# Fitting an antibody to the S4 domain of pneumococcal tyrosine–tRNA ligase

A surface that mixes acidic and basic side chains with exposed hydrophobic ones poses a problem of local matching, because a binder must cover the nonpolar patches while compensating each polar group that it takes out of water. The site considered here, on the S4 RNA-binding domain of Streptococcus pneumoniae tyrosine–tRNA ligase, is such a surface, and the binder is an antibody Fv.

Target sequence: NNIVELLVSSGIVNSKRQAREDVQNGAIYVNGDRIQDLDYVLSDADKLENELTVIRRGKKKYFVLTY

Starting Fv: VH: QVQLVQSGAEVKKPGASVKVSCKASGYGYTSRIYNWMRQAPGQGLEWMGWIKLSNGKTTYADKFQGRVTFTLDTSISTAYMELSRLRSDDTAVYYCARKSQYGYKFLGISIWGQGTLVTVSS VL: DVVMTQSPLSLPVTLGQPASISCRSSQSLLYGDGVTELHWYLQKPGQSPQLLIYELSNRASGVPDRFSGSGSGTDFTLKISRVEAEDVGVYYCMQTRHKPFTFGQGTKLEIK

Predicted starting complex, target first:
Amino acid sequence: NNIVELLVSSGIVNSKRQAREDVQNGAIYVNGDRIQDLDYVLSDADKLENELTVIRRGKKKYFVLTY
Amino acid sequence: QVQLVQSGAEVKKPGASVKVSCKASGYGYTSRIYNWMRQAPGQGLEWMGWIKLSNGKTTYADKFQGRVTFTLDTSISTAYMELSRLRSDDTAVYYCARKSQYGYKFLGISIWGQGTLVTVSS
Amino acid sequence: DVVMTQSPLSLPVTLGQPASISCRSSQSLLYGDGVTELHWYLQKPGQSPQLLIYELSNRASGVPDRFSGSGSGTDFTLKISRVEAEDVGVYYCMQTRHKPFTFGQGTKLEIK
Repeated sequence: NNIVELLVSSGIVNSKRQAREDVQNGAIYVNGDRIQDLDYVLSDADKLENELTVIRRGKKKYFVLTY
Repeated sequence: QVQLVQSGAEVKKPGASVKVSCKASGYGYTSRIYNWMRQAPGQGLEWMGWIKLSNGKTTYADKFQGRVTFTLDTSISTAYMELSRLRSDDTAVYYCARKSQYGYKFLGISIWGQGTLVTVSS
Repeated sequence: DVVMTQSPLSLPVTLGQPASISCRSSQSLLYGDGVTELHWYLQKPGQSPQLLIYELSNRASGVPDRFSGSGSGTDFTLKISRVEAEDVGVYYCMQTRHKPFTFGQGTKLEIK
């Protein structure tokens, strides 16, 4: 599952079209780092202390994925 | 409370290579990108590039393309920067740095190693 | 490469007085999501750079509120409302909008 699919399935973004636009515009951050590759797949390295990943959408919206 | 601890100072001759290590230690959340910078004596800061922990992908500033290599050894939480075909104007303090976190927010690049002086002289 | 131009390069200030440092970029530092990728660092003598301000105007953890950052897409200002002895060092602006990331040439702040 790539970042676009993840954003939709997790409810962070409401549609794949909007998710692609957000990624391309640089509005999506994984653990503080912009992700603009539409094919990006989260890996174990994206799990902070094997516990969570923080997704930021835009300037102020934060979401936590837990494992 | 994550710290970046770098390897010690090195003296090299022109034409040689140097490899600087940057070990992450301590507890806490940080970004998954290592940035590398350098600072010649009495001069300003210069970004050399970065390496992503998630997939090992690198971006090098054009000035260093072909001479610098970033690598990772995730088993020991260590990033490396190797610079080859050294010249006297490569004399500098080399830094690794990562973004820190406060709460769930990732801040700017605020976790810096202590720096590694590399002196290139004949 | 994006050129970051700081002024002044040398800034002697009387203790307790305000200080202002300018930084201009040769290209806009605004990203598509509205975030401005301009940051400020202080490097005290013998130390690694210390982040003061990230993304234009956000103070880093532990940075006193007498430090503030502002600006537009190409013109940026760091202000210190009341200079203290601990503020001595070299200030750098840094942009992370365009690769390679680039720094200004530095502003050395000294107490008169």

Structures and outcomes alike are computed rather than measured, each effect coming from a comparison of modelled interfaces. Numbering is sequential along each chain and follows no antibody scheme. Each mutant is built from, and compared with, the best design so far, called the parent sequence.

## 1. Heavy-chain Lys52

The first mutant has arginine in place of heavy-chain Lys52, a CDR-H2 residue with no stable hold on the target. On a first assessment, the mutation seems to help predicted binding, and it enters the parent sequence. Arginine grazes target Asp33, Arg34, Ile35 and Tyr40, while heavy-chain Tyr27 gains a hydrogen bond to target Glu51. The longer side chain, with its broad guanidinium group, may reach surface that lysine misses.

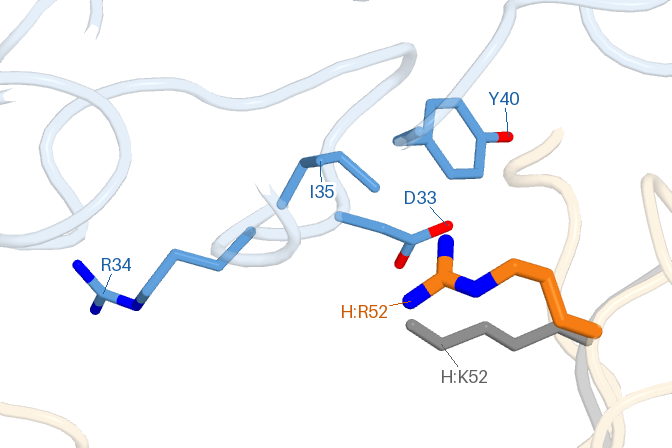
Arginine (orange) in place of heavy-chain Lys52 (gray), with target Asp33, Arg34, Ile35 and Tyr40 (blue). These views use one predicted model apiece and draw its polar contacts as dashes; some don't hold up in repeat predictions, and the text doesn't count them.

## 2. Heavy-chain Leu107

Glutamate stands in place of heavy-chain Leu107, which lies in CDR-H3 and makes no persistent target contact. With this mutation, predicted binding improves, and it is carried forward. The glutamate makes no persistent contact either, so the contacts leave the gain unexplained.

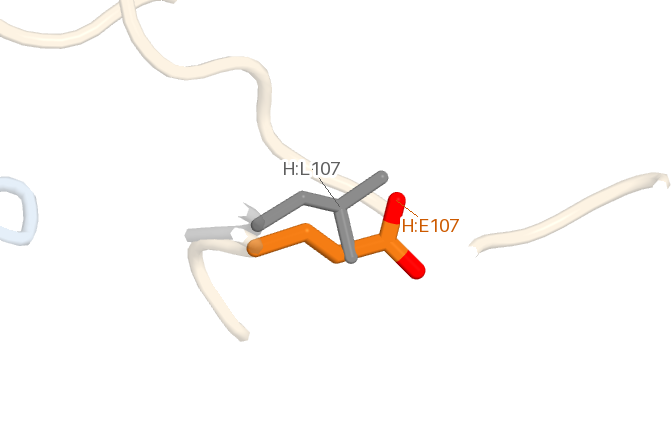
Glutamate in place of heavy-chain Leu107, with no target residue near enough to draw.

## 3. Heavy-chain Lys99

This mutant has serine in place of heavy-chain Lys99, a CDR-H3 residue that forms a salt bridge with target Asp33 and a hydrogen bond to the backbone of target Gly32. In the parent sequence, serine seems highly unfavorable to modelled binding, and lysine stays. Both interactions vanish, presumably because serine lacks the reach and the positive charge.

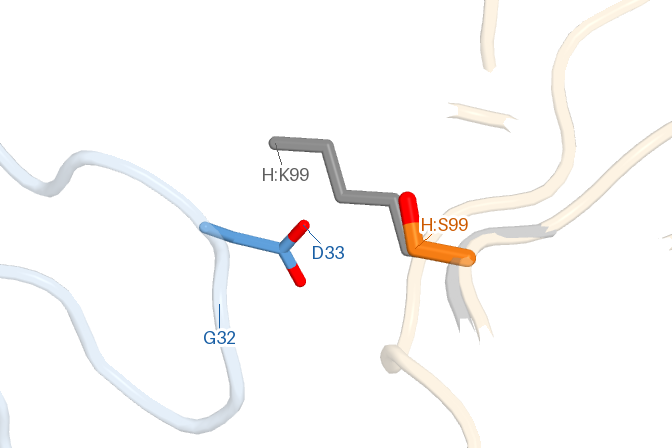
Serine in place of heavy-chain Lys99, with target Gly32 and Asp33.

## 4. Heavy-chain Arg32 and Ser54

Tryptophan appears in place of both heavy-chain Arg32 (CDR-H1) and Ser54 (CDR-H2). The arginine hydrogen-bonds through its backbone to target Asp33, bonds to the backbone of target Ala45, and rests against target Asp46 and Leu48. The serine hydrogen-bonds to target Tyr40.

The pair seems to hurt predicted binding severely and is discarded. Trp32 keeps only the Leu48 contact, while Trp54 bonds to Tyr40 and meets target Asp33 and Ala45. Heavy-chain Tyr27 and Gly28 lose their links to target Glu49 and Glu51. The bulky rings may displace the loops, although neither can be blamed alone.

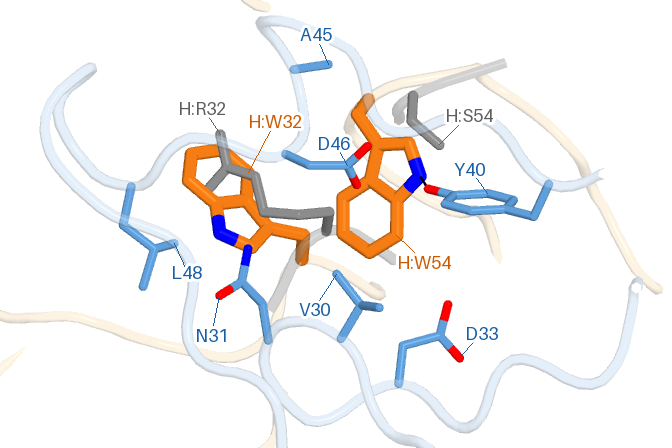
Tryptophans in place of heavy-chain Arg32 and Ser54, with target residues including Asp33, Tyr40, Ala45 and Leu48.

## 5. Light-chain Tyr31

Phenylalanine in place of light-chain Tyr31 removes the hydroxyl from a CDR-L1 residue that lies against target Arg34 and Gln36 and hydrogen-bonds to the latter. With phenylalanine, computed binding holds steady, and the parent sequence is unchanged. The ring loses the hydrogen bond but touches both residues and target Gly26, suggesting that the hydroxyl contributes little.

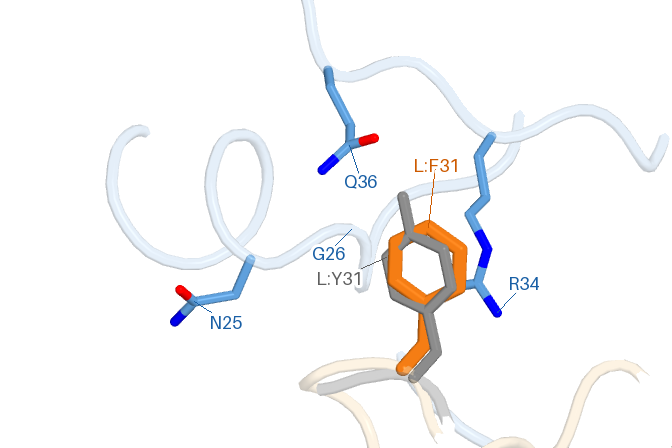
Phenylalanine in place of light-chain Tyr31, with target Gly26, Arg34 and Gln36.

## 6. Heavy-chain Arg52

Here glutamine sits in place of heavy-chain Arg52, which brushes target Asp33, Arg34, Ile35 and Tyr40. It seems that this mutation is unfavorable to predicted binding, so arginine remains. Glutamine finds no stable contact, and heavy-chain Tyr27 and Gly28 again disengage. Since both lysine and glutamine fall short of arginine, its combination of reach and charge may be what counts.

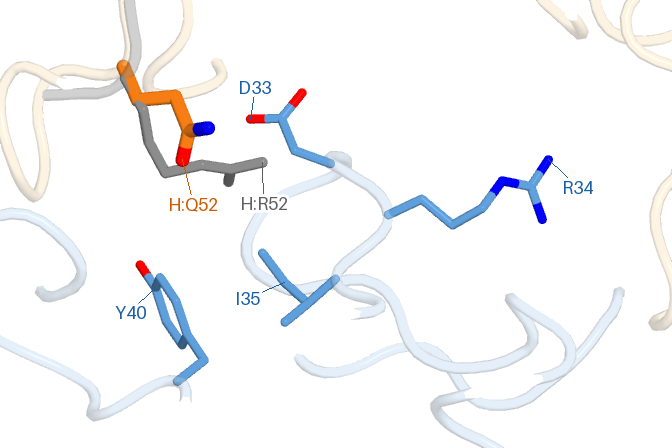
Glutamine in place of heavy-chain Arg52, with target Asp33, Arg34, Ile35 and Tyr40.

## 7. Heavy-chain Tyr27

Histidine is tried in place of heavy-chain Tyr27, the CDR-H1 residue that leans on target Glu49 and hydrogen-bonds to target Glu51. The mutation seems neutral for predicted binding and is not adopted. Histidine has no lasting contact, and the backbone bond from heavy-chain Gly28 to Glu49 also disappears. These contacts therefore appear dispensable, and their loss alone probably does not explain other mutants' setbacks.

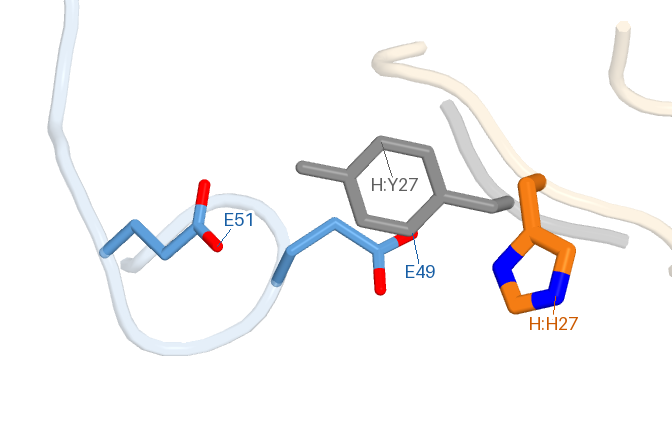
Histidine in place of heavy-chain Tyr27, with target Glu49 and Glu51.

## 8. Heavy-chain Ser54

Leucine in place of heavy-chain Ser54 removes the hydroxyl that bonds to target Tyr40. With leucine, modelled binding weakens, and serine is kept. The new side chain meets target Tyr40 and Ala45 without a hydrogen bond, and heavy-chain Tyr27, Gly28 and Arg32 lose contacts. Nonpolar bulk is apparently a poor exchange for a small polar group here.

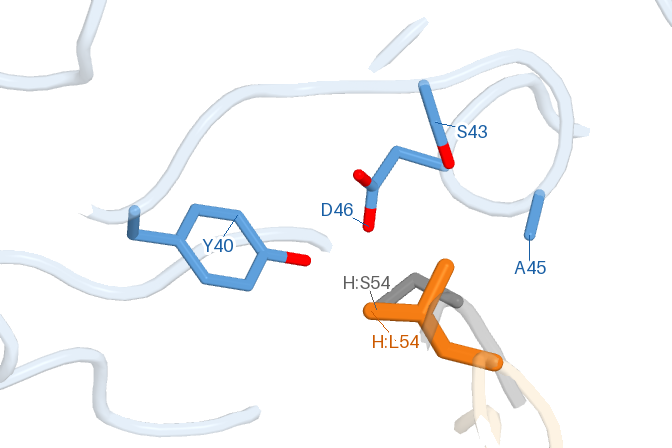
Leucine in place of heavy-chain Ser54, with target Tyr40, Ser43, Ala45 and Asp46.

## 9. Heavy-chain Leu53 and Lys99

This mutant combines phenylalanine in place of heavy-chain Leu53, a CDR-H2 residue that skims target Ala45, with glutamate in place of heavy-chain Lys99, the partner of target Gly32 and Asp33. The combination seems strongly unfavorable to predicted binding and is dropped.

Phe53 has no stable contact, and Glu99 only grazes Gly32. Heavy-chain Arg32 loses contacts, and a new salt bridge from heavy-chain Arg52 to target Asp33 fails to compensate. Replacing that aspartate's partner with a like charge is the likeliest cause, though Phe53 may contribute.

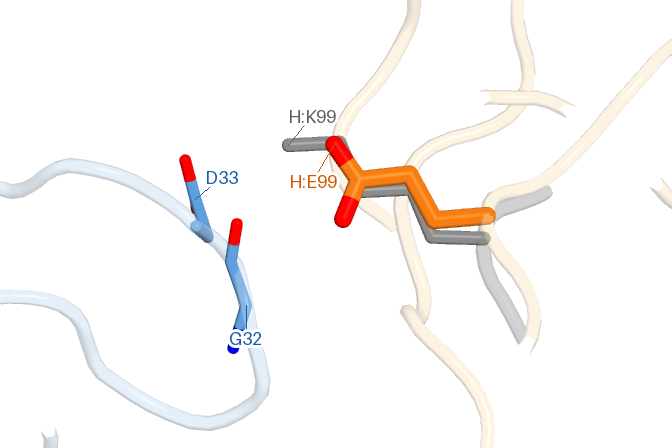
Glutamate in place of heavy-chain Lys99, with target Gly32 and Asp33.

## 10. Heavy-chain Arg52 and Tyr102

Lysine returns in place of heavy-chain Arg52, which lightly touches the target around Asp33 and Tyr40, and leucine stands in place of heavy-chain Tyr102, a CDR-H3 residue without stable contact. Together they seem to hurt computed binding, and neither is kept. Neither new residue engages the target steadily, and heavy-chain Tyr27, Gly28 and Ser54 lose hydrogen bonds. The result fits a preference for Arg52, but the leucine's effect is not isolated.

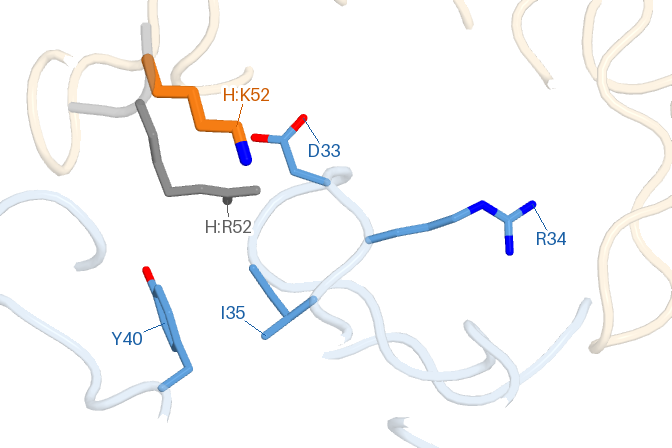
Lysine in place of heavy-chain Arg52, with target Asp33, Arg34, Ile35 and Tyr40.

## 11. Heavy-chain Tyr34 and Ser54

Phenylalanine in place of heavy-chain Tyr34, a CDR-H1 residue lacking persistent contact, accompanies asparagine in place of heavy-chain Ser54, the partner of target Tyr40. With both mutations, predicted binding holds steady, and the parent sequence stands. Phe34 stays disengaged, while Asn54 lies against Tyr40, preserves the hydrogen bond and adds others to target Ser43 and Asp46. A compact polar residue appears acceptable, although its extra bonds may merely replace bonds to water.

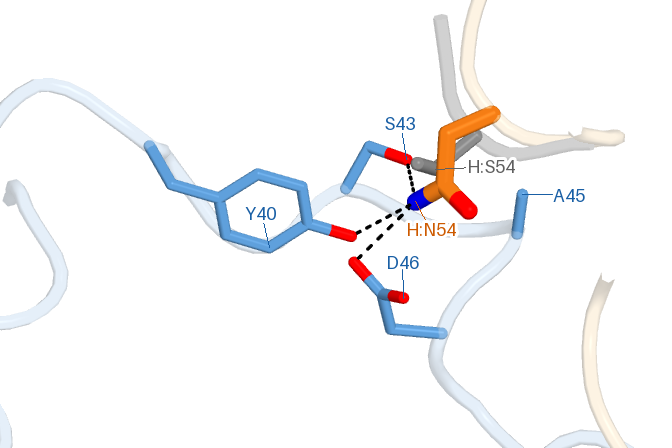
Asparagine in place of heavy-chain Ser54, with target Tyr40, Ser43, Ala45 and Asp46.

## 12. Heavy-chain Ser54

Phenylalanine in place of heavy-chain Ser54 puts an aromatic ring where a hydroxyl bonds to target Tyr40. It seems that this mutation is very unfavorable to modelled binding, and serine stays. The ring touches target Ala45, the Tyr40 bond is lost, and heavy-chain Tyr27 and Gly28 disengage. The penalty exceeds leucine's, suggesting that size matters as well as polarity. The tryptophan double mutant, which keeps the bond, is consistent with that reading.

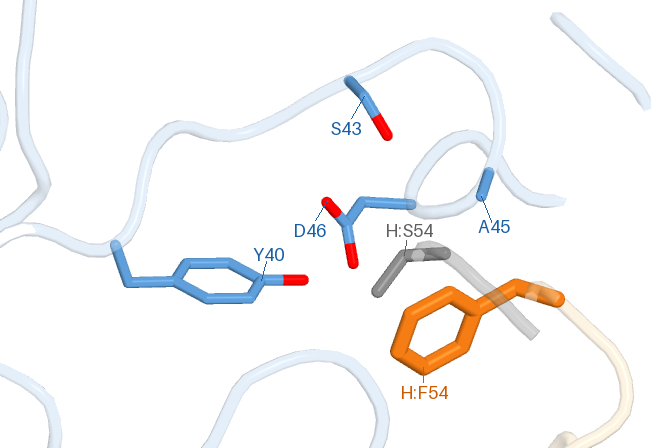
Phenylalanine in place of heavy-chain Ser54, with target Tyr40, Ser43, Ala45 and Asp46.

## 13. Heavy-chain Tyr104

Isoleucine is set in place of heavy-chain Tyr104, a CDR-H3 residue resting against target Tyr62. The mutation seems to leave predicted binding about the same and is not carried forward. Isoleucine maintains that contact and reaches target Val64, so an aliphatic group apparently serves as well as the ring.

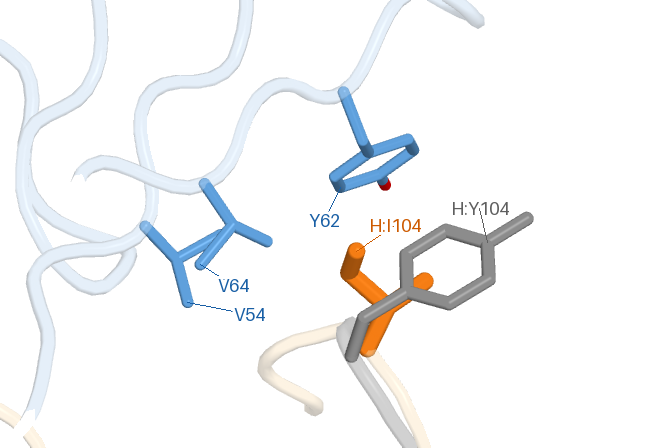
Isoleucine in place of heavy-chain Tyr104, with target Val54, Tyr62 and Val64.

## 14. Heavy-chain Gln101 and Lys105

CDR-H3 receives methionine in place of heavy-chain Gln101, which skims target Leu48 and Val54, and arginine in place of heavy-chain Lys105, which lies against target Tyr62. With this pair, predicted binding improves, and both join the parent sequence.

Met101 settles against Val54 and Arg105 retains the Tyr62 contact. Elsewhere, heavy-chain Tyr27 gains packing with target Glu51, while heavy-chain Arg32 loses its hydrogen bonds to target Asp33 and Ala45. Methionine plausibly suits the nonpolar valine better than an amide does, and guanidinium often pairs well with aromatic rings, but the credit cannot be divided.

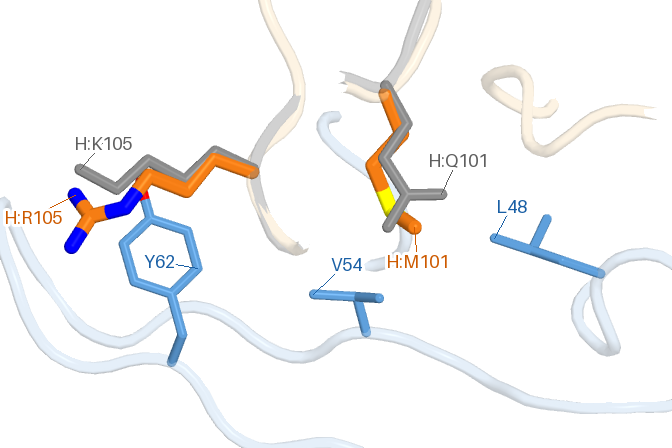
Methionine and arginine in place of heavy-chain Gln101 and Lys105, with target Leu48, Val54 and Tyr62.

## 15. Heavy-chain Lys99 and Arg105

Histidine in place of heavy-chain Lys99, which engages target Gly32 and Asp33, is paired with isoleucine in place of heavy-chain Arg105, which contacts target Tyr62. In the parent sequence, the pair seems highly unfavorable to computed binding and is rejected. Ile105 still meets Tyr62, whereas His99 has no stable contact. Shorter and mostly uncharged, histidine probably cannot stand in for lysine, although a cost from isoleucine is not excluded.

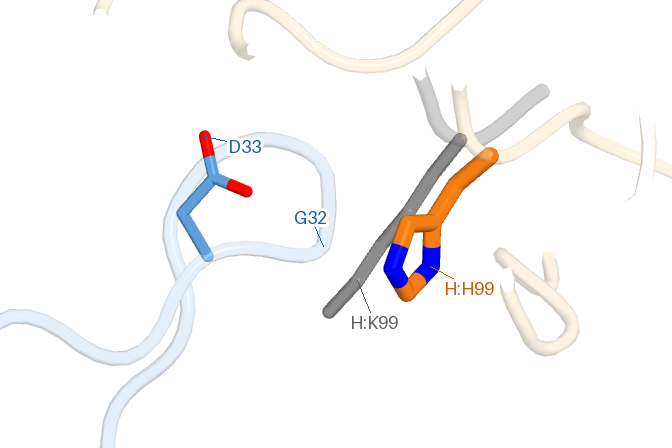
Histidine in place of heavy-chain Lys99, with target Gly32 and Asp33.

## The resulting design

The best design is mutant 14, which carries four heavy-chain mutations: arginine in place of Lys52, methionine in place of Gln101, arginine in place of Lys105 and glutamate in place of Leu107. It is predicted to bind far better than the starting Fv, and its interface is modelled with confidence.

Final Fv: VH: QVQLVQSGAEVKKPGASVKVSCKASGYGYTSRIYNWMRQAPGQGLEWMGWIRLSNGKTTYADKFQGRVTFTLDTSISTAYMELSRLRSDDTAVYYCARKSMYGYRFEGISIWGQGTLVTVSS VL: DVVMTQSPLSLPVTLGQPASISCRSSQSLLYGDGVTELHWYLQKPGQSPQLLIYELSNRASGVPDRFSGSGSGTDFTLKISRVEAEDVGVYYCMQTRHKPFTFGQGTKLEIK

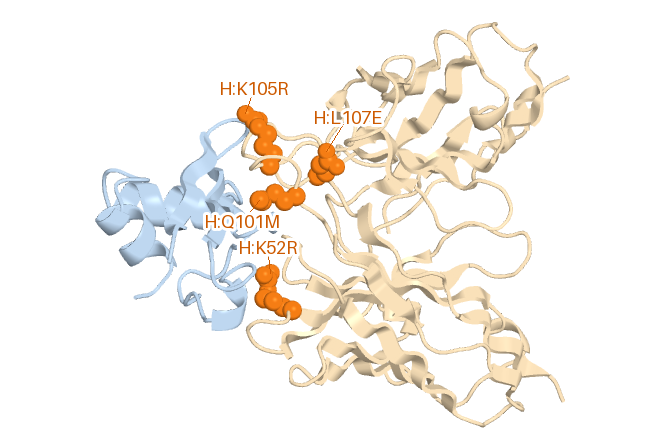
The whole final complex, with the target pale blue, the binder pale orange and the side chains that differ from the start as orange spheres.

## What the predictions favor

The predictions favor a long, positively charged side chain at heavy-chain position 99, where lysine meets target Gly32 and Asp33. Every mutant lacking it fares far worse, though only serine is tested alone. In CDR-H2 they prefer arginine at 52 and a small polar residue at 54 that can hydrogen-bond to target Tyr40. In CDR-H3 they favor Met101 and Arg105 as a pair, facing target Val54 and Tyr62, and Glu107 for reasons the contacts do not reveal.

Other parts of the modelled interface are never mutated, so their importance is inferred from structure alone. Heavy-chain Tyr29 and Phe106 between them cover target Leu48, Leu52 and Val54. Light-chain Asp33 and Glu37 form salt bridges with target Arg34, as light-chain Glu55 does with target Arg56. Heavy-chain positions 27 and 104 and light-chain position 31 tolerate the replacements tried.

The changes to avoid, according to these predictions, all lie in the heavy chain: shorter uncharged or acidic residues at 99, lysine or glutamine at 52, and bulky hydrophobic side chains at 54.